Biochemist: The target is a sulfurtransferase of the TusA family, with this sequence: MGEIRVDVRGETCPVPLVEMRKAVKKASPGDIIEIVGTHPASKKEIPMAAHALAIKIISDEQIGDEWKIILQR

The starting nanobody is: EVQLVESGGGLVQPGGSLRLSCAASGFTVSSANSGWFRQAPGQEREFVAAILGAYGIIDYSDSAEGRFTISRDNAKNTVYLQMNSLKPEDTGVYFCARAAEDEGGGLSKVWGQGTQVTVSS

Co-folded model of the target and the binder:
Amino acid sequence: MGEIRVDVRGETCPVPLVEMRKAVKKASPGDIIEIVGTHPASKKEIPMAAHALAIKIISDEQIGDEWKIILQR
Amino acid sequence: EVQLVESGGGLVQPGGSLRLSCAASGFTVSSANSGWFRQAPGQEREFVAAILGAYGIIDYSDSAEGRFTISRDNAKNTVYLQMNSLKPEDTGVYFCARAAEDEGGGLSKVWGQGTQVTVSS
């Protein structure tokens, strides 16, 4: 089981969603994908996109002005 | 109310093509998270393709990559799946889905009724 880290802090649409898709494509089944960012709209969009792709959402947190979303392929 | 109606399924020989349509009502496909799933007998629904958000970001399963094309027609409010080079393994019921927040703020999918695709020689 592997882990992929994606840092999109400072990025805005559509970059965080594009990077999430790239990470999902690289991941093997069971891999953990950690995405960190700052763009508020992407914090809402990424969980909905993951759900649309049938990717499991492990956690979805806001920590100050940053957010962190953990997915599992 | 949100509804999805699939059509275009049928019986086709290996190597053939089909185009599936998903007519949407109650939401606009141009900015939605929409996708196609399929289910063979005795199996769970599996992801096939998605077209995501206003930017239209597209993703495919490994089995669909290179053979299937998802698209949408905003004027007709319809999502399509063009399936080429069909194989017996592609046989199943194909469902259109829209992923969205429900009224409680959770994540949900709205499904169509499904359309049967059978690939058999």

Every structure and binding outcome here is predicted rather than measured.

The binder's Leu52, in CDR2, rests against target Ala49 and Leu53. Does Leu52Phe reduce predicted binding?

Structural biologist: Yes, it does, so the starting design remains our reference, the best design so far. The variant has no reliable pose, but the ring may be too bulky to lie against that target helix.

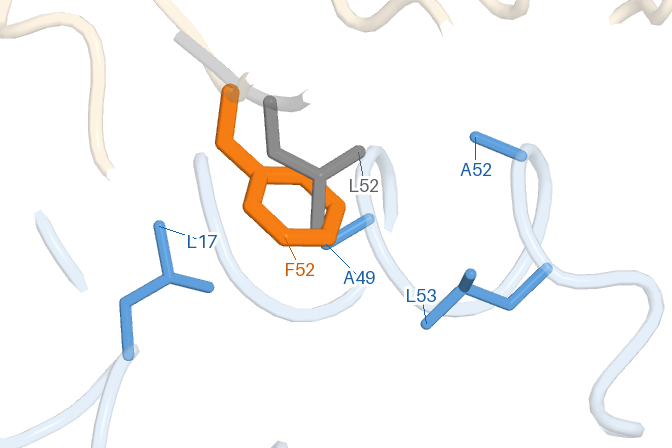
Leu52Phe, with the old side chain gray, the new one orange, and target Leu17, Ala49, Ala52 and Leu53 blue. The close-ups each come from a single predicted structure, whose polar contacts are dashed; the text follows the consensus of the predictions, so the two can differ.

Biochemist: Ala50 in CDR2 grazes target Leu53, while Ala100 in CDR3 has no consistent contact. How does Ala50Ser/Ala100Gly alter the interaction?

Structural biologist: The predicted interaction is diminished, and both changes are dropped. The binder's placement is uncertain. Serine may put a hydroxyl in a nonpolar spot, or glycine may loosen CDR3, but their effects can't be separated.

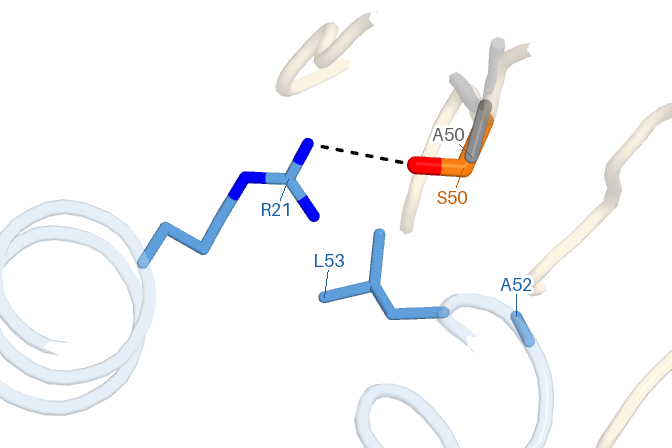
Ala50Ser with target Arg21, Ala52 and Leu53.

Biochemist: Asn33 in CDR1 brushes target Met48, Ala49 and Ala52. The binder's Lys109, in CDR3, lies against target His51 and hydrogen-bonds to its backbone. How would you describe the impact of Asn33Phe/Lys109Leu?

Structural biologist: Negligible, by the predictions, so the reference stands. The pose does shift. Phe33 meets target Met48, Ala52 and Leu53, and Leu109 meets target Met48, His51 and Ala52. Binder Ala32 gains target Glu45 and Met48, while binder Leu52 trades target Leu53 for Leu17. The lysine's hydrogen bond goes, as does the packing of binder Phe37 on target Ala54 and binder Asp59 on target Arg21. Gains and losses may roughly cancel.

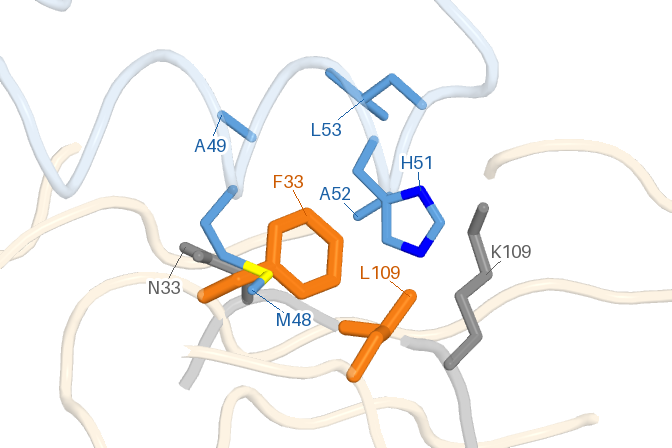
Asn33Phe/Lys109Leu with target Met48, Ala49, His51, Ala52 and Leu53.

Biochemist: Ala99 in CDR3 sits against target Ala52. Tighter or looser binding after Ala99Thr?

Structural biologist: Much tighter, as modelled, and this becomes the reference. Thr99 contacts target Met48, His51 and Ala52, and hydrogen-bonds to that histidine and the backbone of that alanine. Binder Ser108 loses its backbone hydrogen bond to target His51, but the larger, branched threonine probably more than compensates by filling space that alanine leaves open.

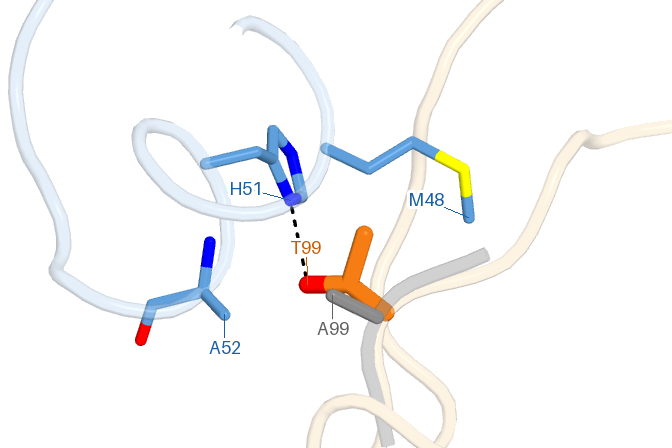
Ala99Thr with target Met48, His51 and Ala52.

Biochemist: Ser108 in CDR3 now only skims target His51. Suppose Ser108Tyr were present. Would this be a poorer binder?

Structural biologist: Yes, it is predicted to be far poorer, so serine stays. No dependable pose emerges. A light contact need not mean spare room, and tyrosine may crowd the loop against the target helix.

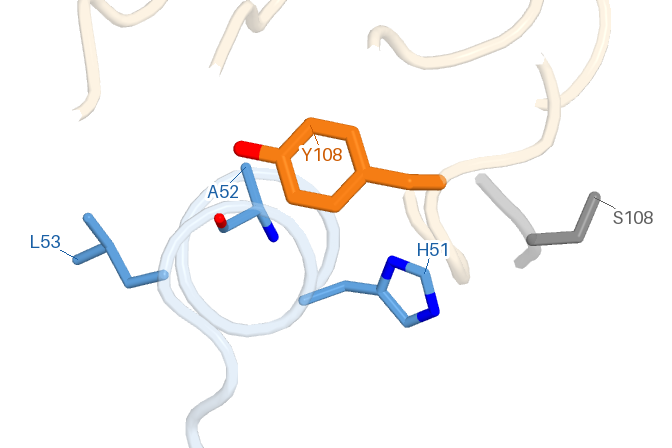
Ser108Tyr laid onto the reference pose, with target His51, Ala52 and Leu53.

Biochemist: Leu107 in CDR3 nestles against target Pro47, Met48 and His51. If Leu107Asp were the only difference from the reference, would binding remain the same?

Structural biologist: No, computed binding falls sharply, and leucine is kept. The complex can't be modelled with confidence. Aspartate probably gives up hydrophobic packing while bringing a charge, costly to strip of water, to a largely nonpolar patch.

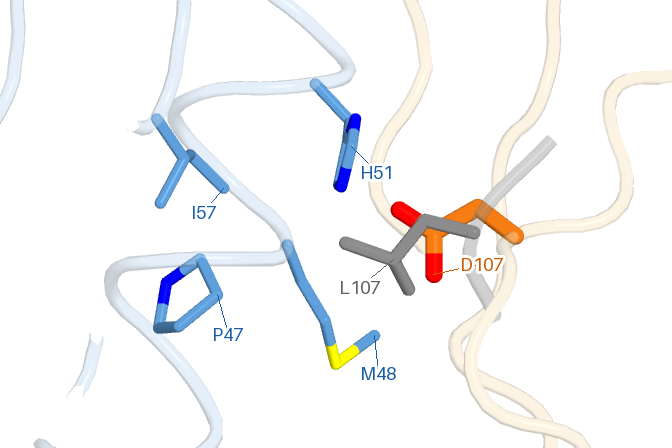
Leu107Asp with the target's Pro47, Met48, His51 and Ile57.

Biochemist: Tyr55 in CDR2 covers Cys13 and Pro14 in a target loop. Does Tyr55Leu reduce binding?

Structural biologist: Yes, predicted binding drops, and the reference is unchanged. Leu55 keeps target Pro14 but loses Cys13, and binder Ile57 comes away from target Val18. Aromatic rings often stack well on proline, and leucine probably covers less of this loop.

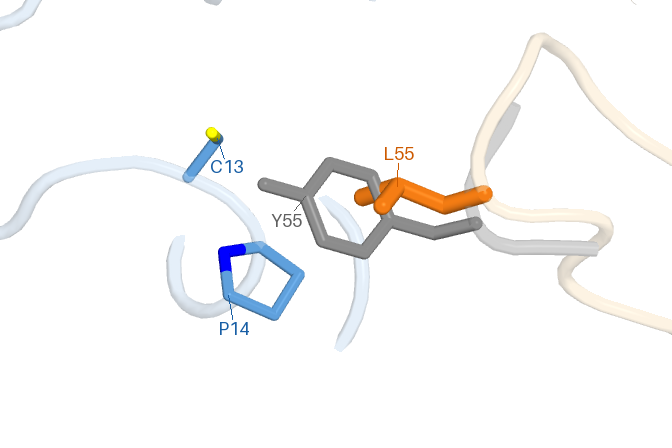
Tyr55Leu with target Cys13 and Pro14.

Biochemist: Binder Thr99 touches target Met48, His51 and Ala52, hydrogen-bonding to the latter two, and binder Lys109 holds target His51. What does Thr99Val/Lys109Leu do to the interaction?

Structural biologist: It greatly diminishes the modelled interaction, so neither change is adopted. There is no trustworthy pose. Both new side chains are unable to hydrogen-bond, but this pair alone can't tell us which change matters.

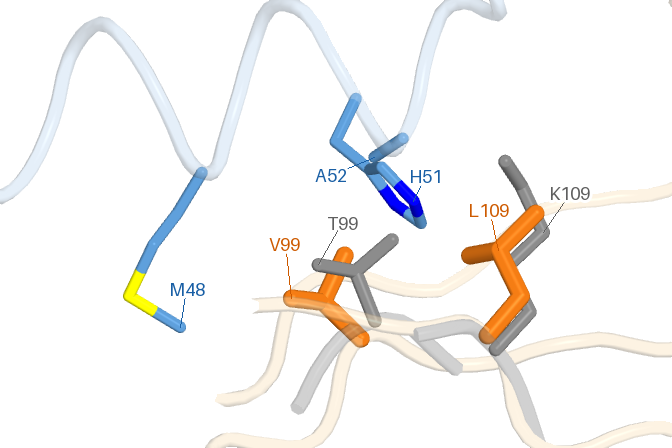
Thr99Val/Lys109Leu laid onto the reference pose, with target Met48, His51 and Ala52.

Biochemist: What is the impact of Lys109Leu alone, replacing the lysine that leans on target His51 and bonds to its backbone?

Structural biologist: Strongly negative, the prediction says, so lysine stays. Again the pose is unresolved. Losing the bond to the target backbone is a plausible cause, and this change could account for the preceding result. Its tolerance in Asn33Phe/Lys109Leu may depend on that variant's shifted pose.

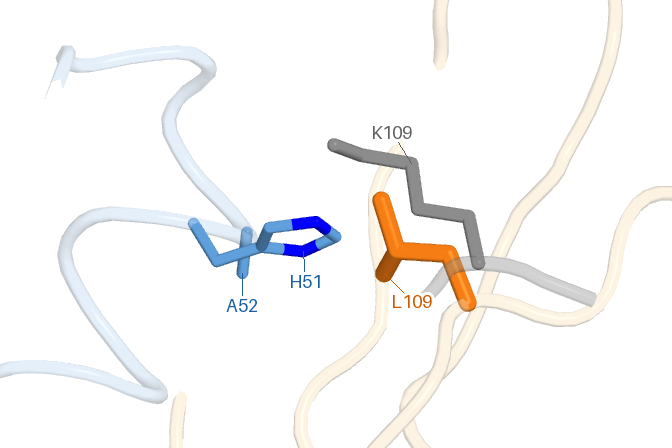
Lys109Leu laid onto the reference pose, with target His51 and Ala52.

Biochemist: Asp59 in CDR2 touches target Arg21 and Leu53, and forms salt bridges with target Arg21 and Lys25. Tighter or looser after Asp59Trp?

Structural biologist: Far looser in the prediction, so aspartate is retained. Trp59 reaches target Met20, Arg21, Val24 and Leu53, but both salt bridges vanish. So do the hydrogen bonds between binder Tyr60's backbone and target Lys25, and between binder Thr99 and target His51. Extra nonpolar contact apparently can't replace charge pairing at this basic patch.

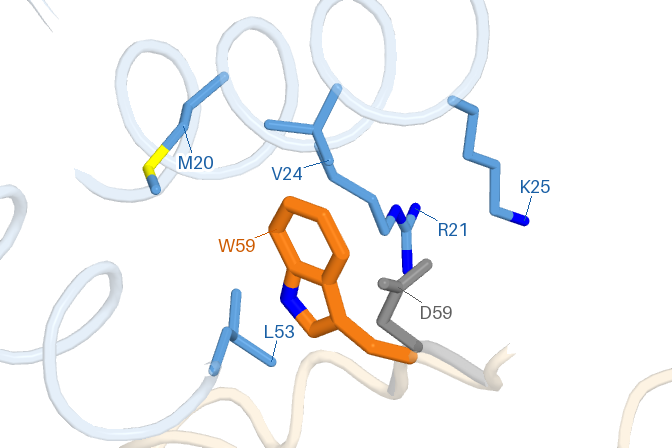
Asp59Trp with target Met20, Arg21, Val24, Lys25 and Leu53.

Biochemist: In this reference, Ala100 of CDR3 just reaches target Met48. Would Ala100Lys make a poorer binder?

Structural biologist: No, it is expected to bind about as well as before, and the reference holds. Lys100 makes the same glancing contact with target Met48, so its charged end may simply point into solvent.

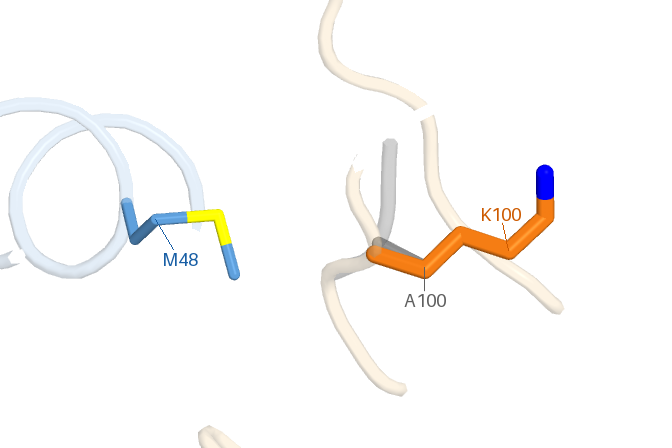
Ala100Lys with target Met48.

Biochemist: Binder Asn33 lightly touches target Met48 and Ala52, while binder Thr99 contacts both and target His51, making two hydrogen bonds. With Asn33Phe/Thr99Val as the only difference, would binding remain the same?

Structural biologist: No, predicted binding increases, and this is the new reference. Phe33 fits against target Leu17, Glu45, Met48 and Ala49. Val99 keeps threonine's three packing partners without the hydrogen bonds. Binder Lys109 stops packing against target His51 but still bonds to its backbone. The ring may fill a mostly nonpolar space between two helices while valine preserves threonine's shape, though neither change can take the credit alone.

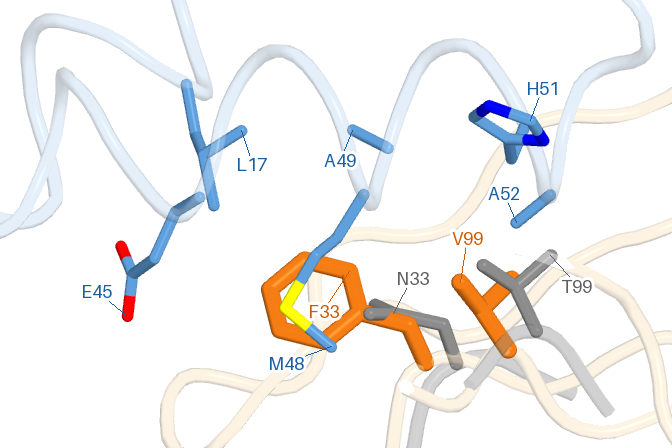
Asn33Phe/Thr99Val with target Leu17, Glu45, Met48, Ala49, His51 and Ala52.

Biochemist: Ile58 in CDR2 hydrogen-bonds through its backbone to target Arg21. Does Ile58Ala reduce binding?

Structural biologist: Yes, computed binding is weaker, so isoleucine stays. Ala58 makes the same bond, and the contacts don't explain the loss. Perhaps the larger side chain supports CDR2 within the nanobody.

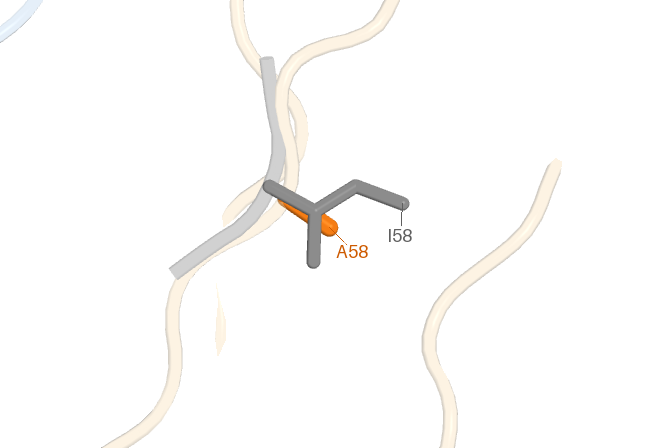
Ile58Ala, with no target residue near enough to be drawn.

Biochemist: Ser31 in CDR1 has no stable contact with the target, and binder Lys109 retains its bond to target His51's backbone. How does Ser31Thr/Lys109Leu alter the interaction?

Structural biologist: It is predicted to be much weaker, and the pair is set aside. No clear pose is available. I suspect Lys109Leu, given its effect alone, though Ser31Thr may contribute. Phe33 is present here, so that ring is no guarantee that a variant can do without the lysine.

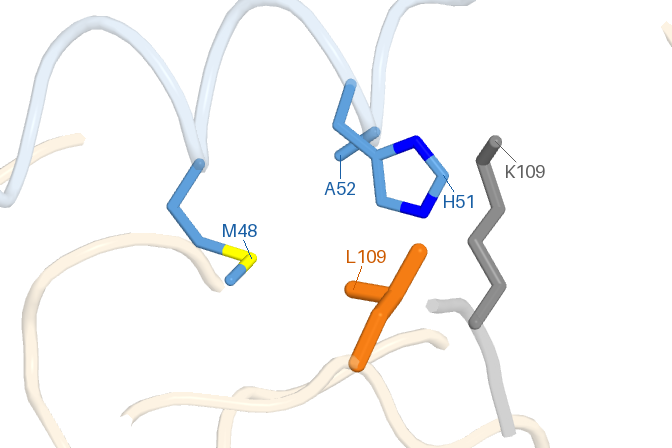
Lys109Leu with target Met48, His51 and Ala52.

Biochemist: Ala50 in CDR2 now has faint contacts with target Ala52 and Leu53. How would you describe the impact of Ala50Ile?

Structural biologist: Very negative, going by the model, so alanine remains. Without a settled pose I can only infer that isoleucine is too large for the gap. The earlier serine-containing variant also fits a preference for something small and nonpolar, although it carries a second change.

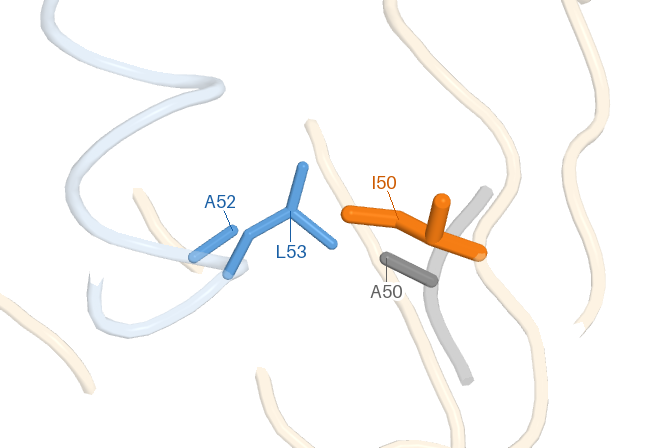
Ala50Ile with target Ala52 and Leu53.

Biochemist: Ser34 in CDR1 makes no lasting contact with the target. Tighter or looser after Ser34Met?

Structural biologist: Tighter, as predicted, and the variant becomes the reference. Met34 only grazes target Ala52, which hardly explains the gain. This position usually faces a nanobody's core, so methionine may steady CDR1 and the neighbouring Phe33 from within.

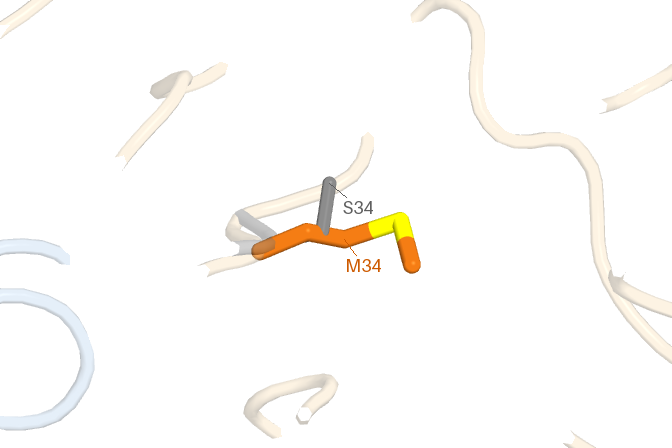
Ser34Met, with no target residue near enough to be drawn.

Biochemist: Binder Tyr55 still lies over target Cys13 and Pro14. Suppose Tyr55Val were present. Would the binder be poorer?

Structural biologist: Yes, poorer in the prediction, so tyrosine stays. Val55 touches only target Pro14, as leucine does at this position. Both results suggest that a smaller aliphatic side chain can't span the two loop residues.

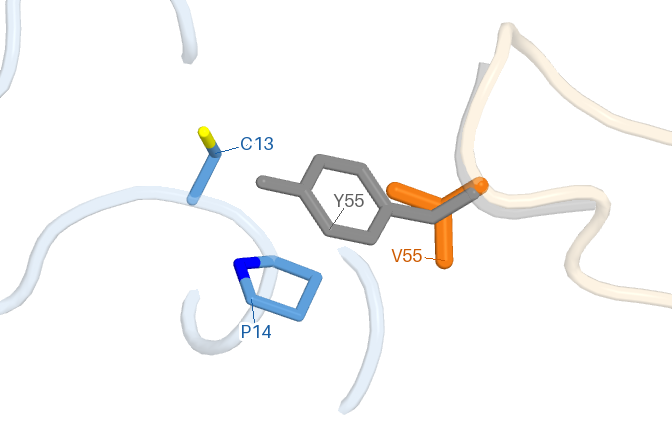
Tyr55Val with target Cys13 and Pro14.

Biochemist: Which design ranks highest overall?

Structural biologist: The one carrying Asn33Phe/Ser34Met/Ala99Val relative to the start. Its predicted binding is far better than the starting design's, and its interface is modelled with confidence.

Its sequence, numbered sequentially here as throughout rather than by an antibody scheme, is: EVQLVESGGGLVQPGGSLRLSCAASGFTVSSAFMGWFRQAPGQEREFVAAILGAYGIIDYSDSAEGRFTISRDNAKNTVYLQMNSLKPEDTGVYFCARVAEDEGGGLSKVWGQGTQVTVSS

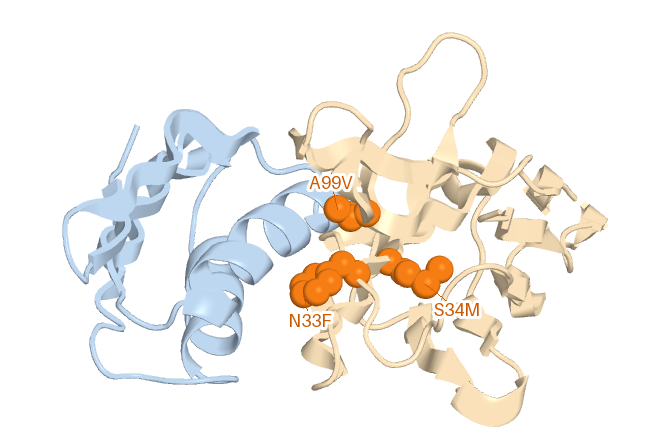
The whole final complex, with the target pale blue, the binder pale orange and the side chains that differ from the start as orange spheres.

Biochemist: So what does this target want from a binder?

Structural biologist: The predictions favor closely fitted, mostly nonpolar side chains along the target helix from Glu45 to Leu53. On the binder, that means a small branched residue at 99, either threonine or valine paired with Phe33, along with leucines at 52 and 107 and alanine at 50. Framework Phe37 and Phe47 add contacts with target Ala54 and Leu53, though no variant tests them. Binder Tyr55 supplies a ring over target Cys13 and Pro14, and binder Ile57 lies against target Leu17, Val18 and Arg21.

They also favor polar anchors. Binder Asp59 pairs with target Arg21 and Lys25, binder Glu65 adds a salt bridge to that lysine, and binder Lys109 bonds to the backbone of target His51. The binder's Met34 and Ile58 are preferred too, possibly as internal support.

The changes to avoid in the binder, on these predictions, are extra bulk at 50, 52 or 108, a negative charge at 107, a smaller aliphatic residue at 55, and trading the polar anchors at 59 or 109 for hydrophobic side chains.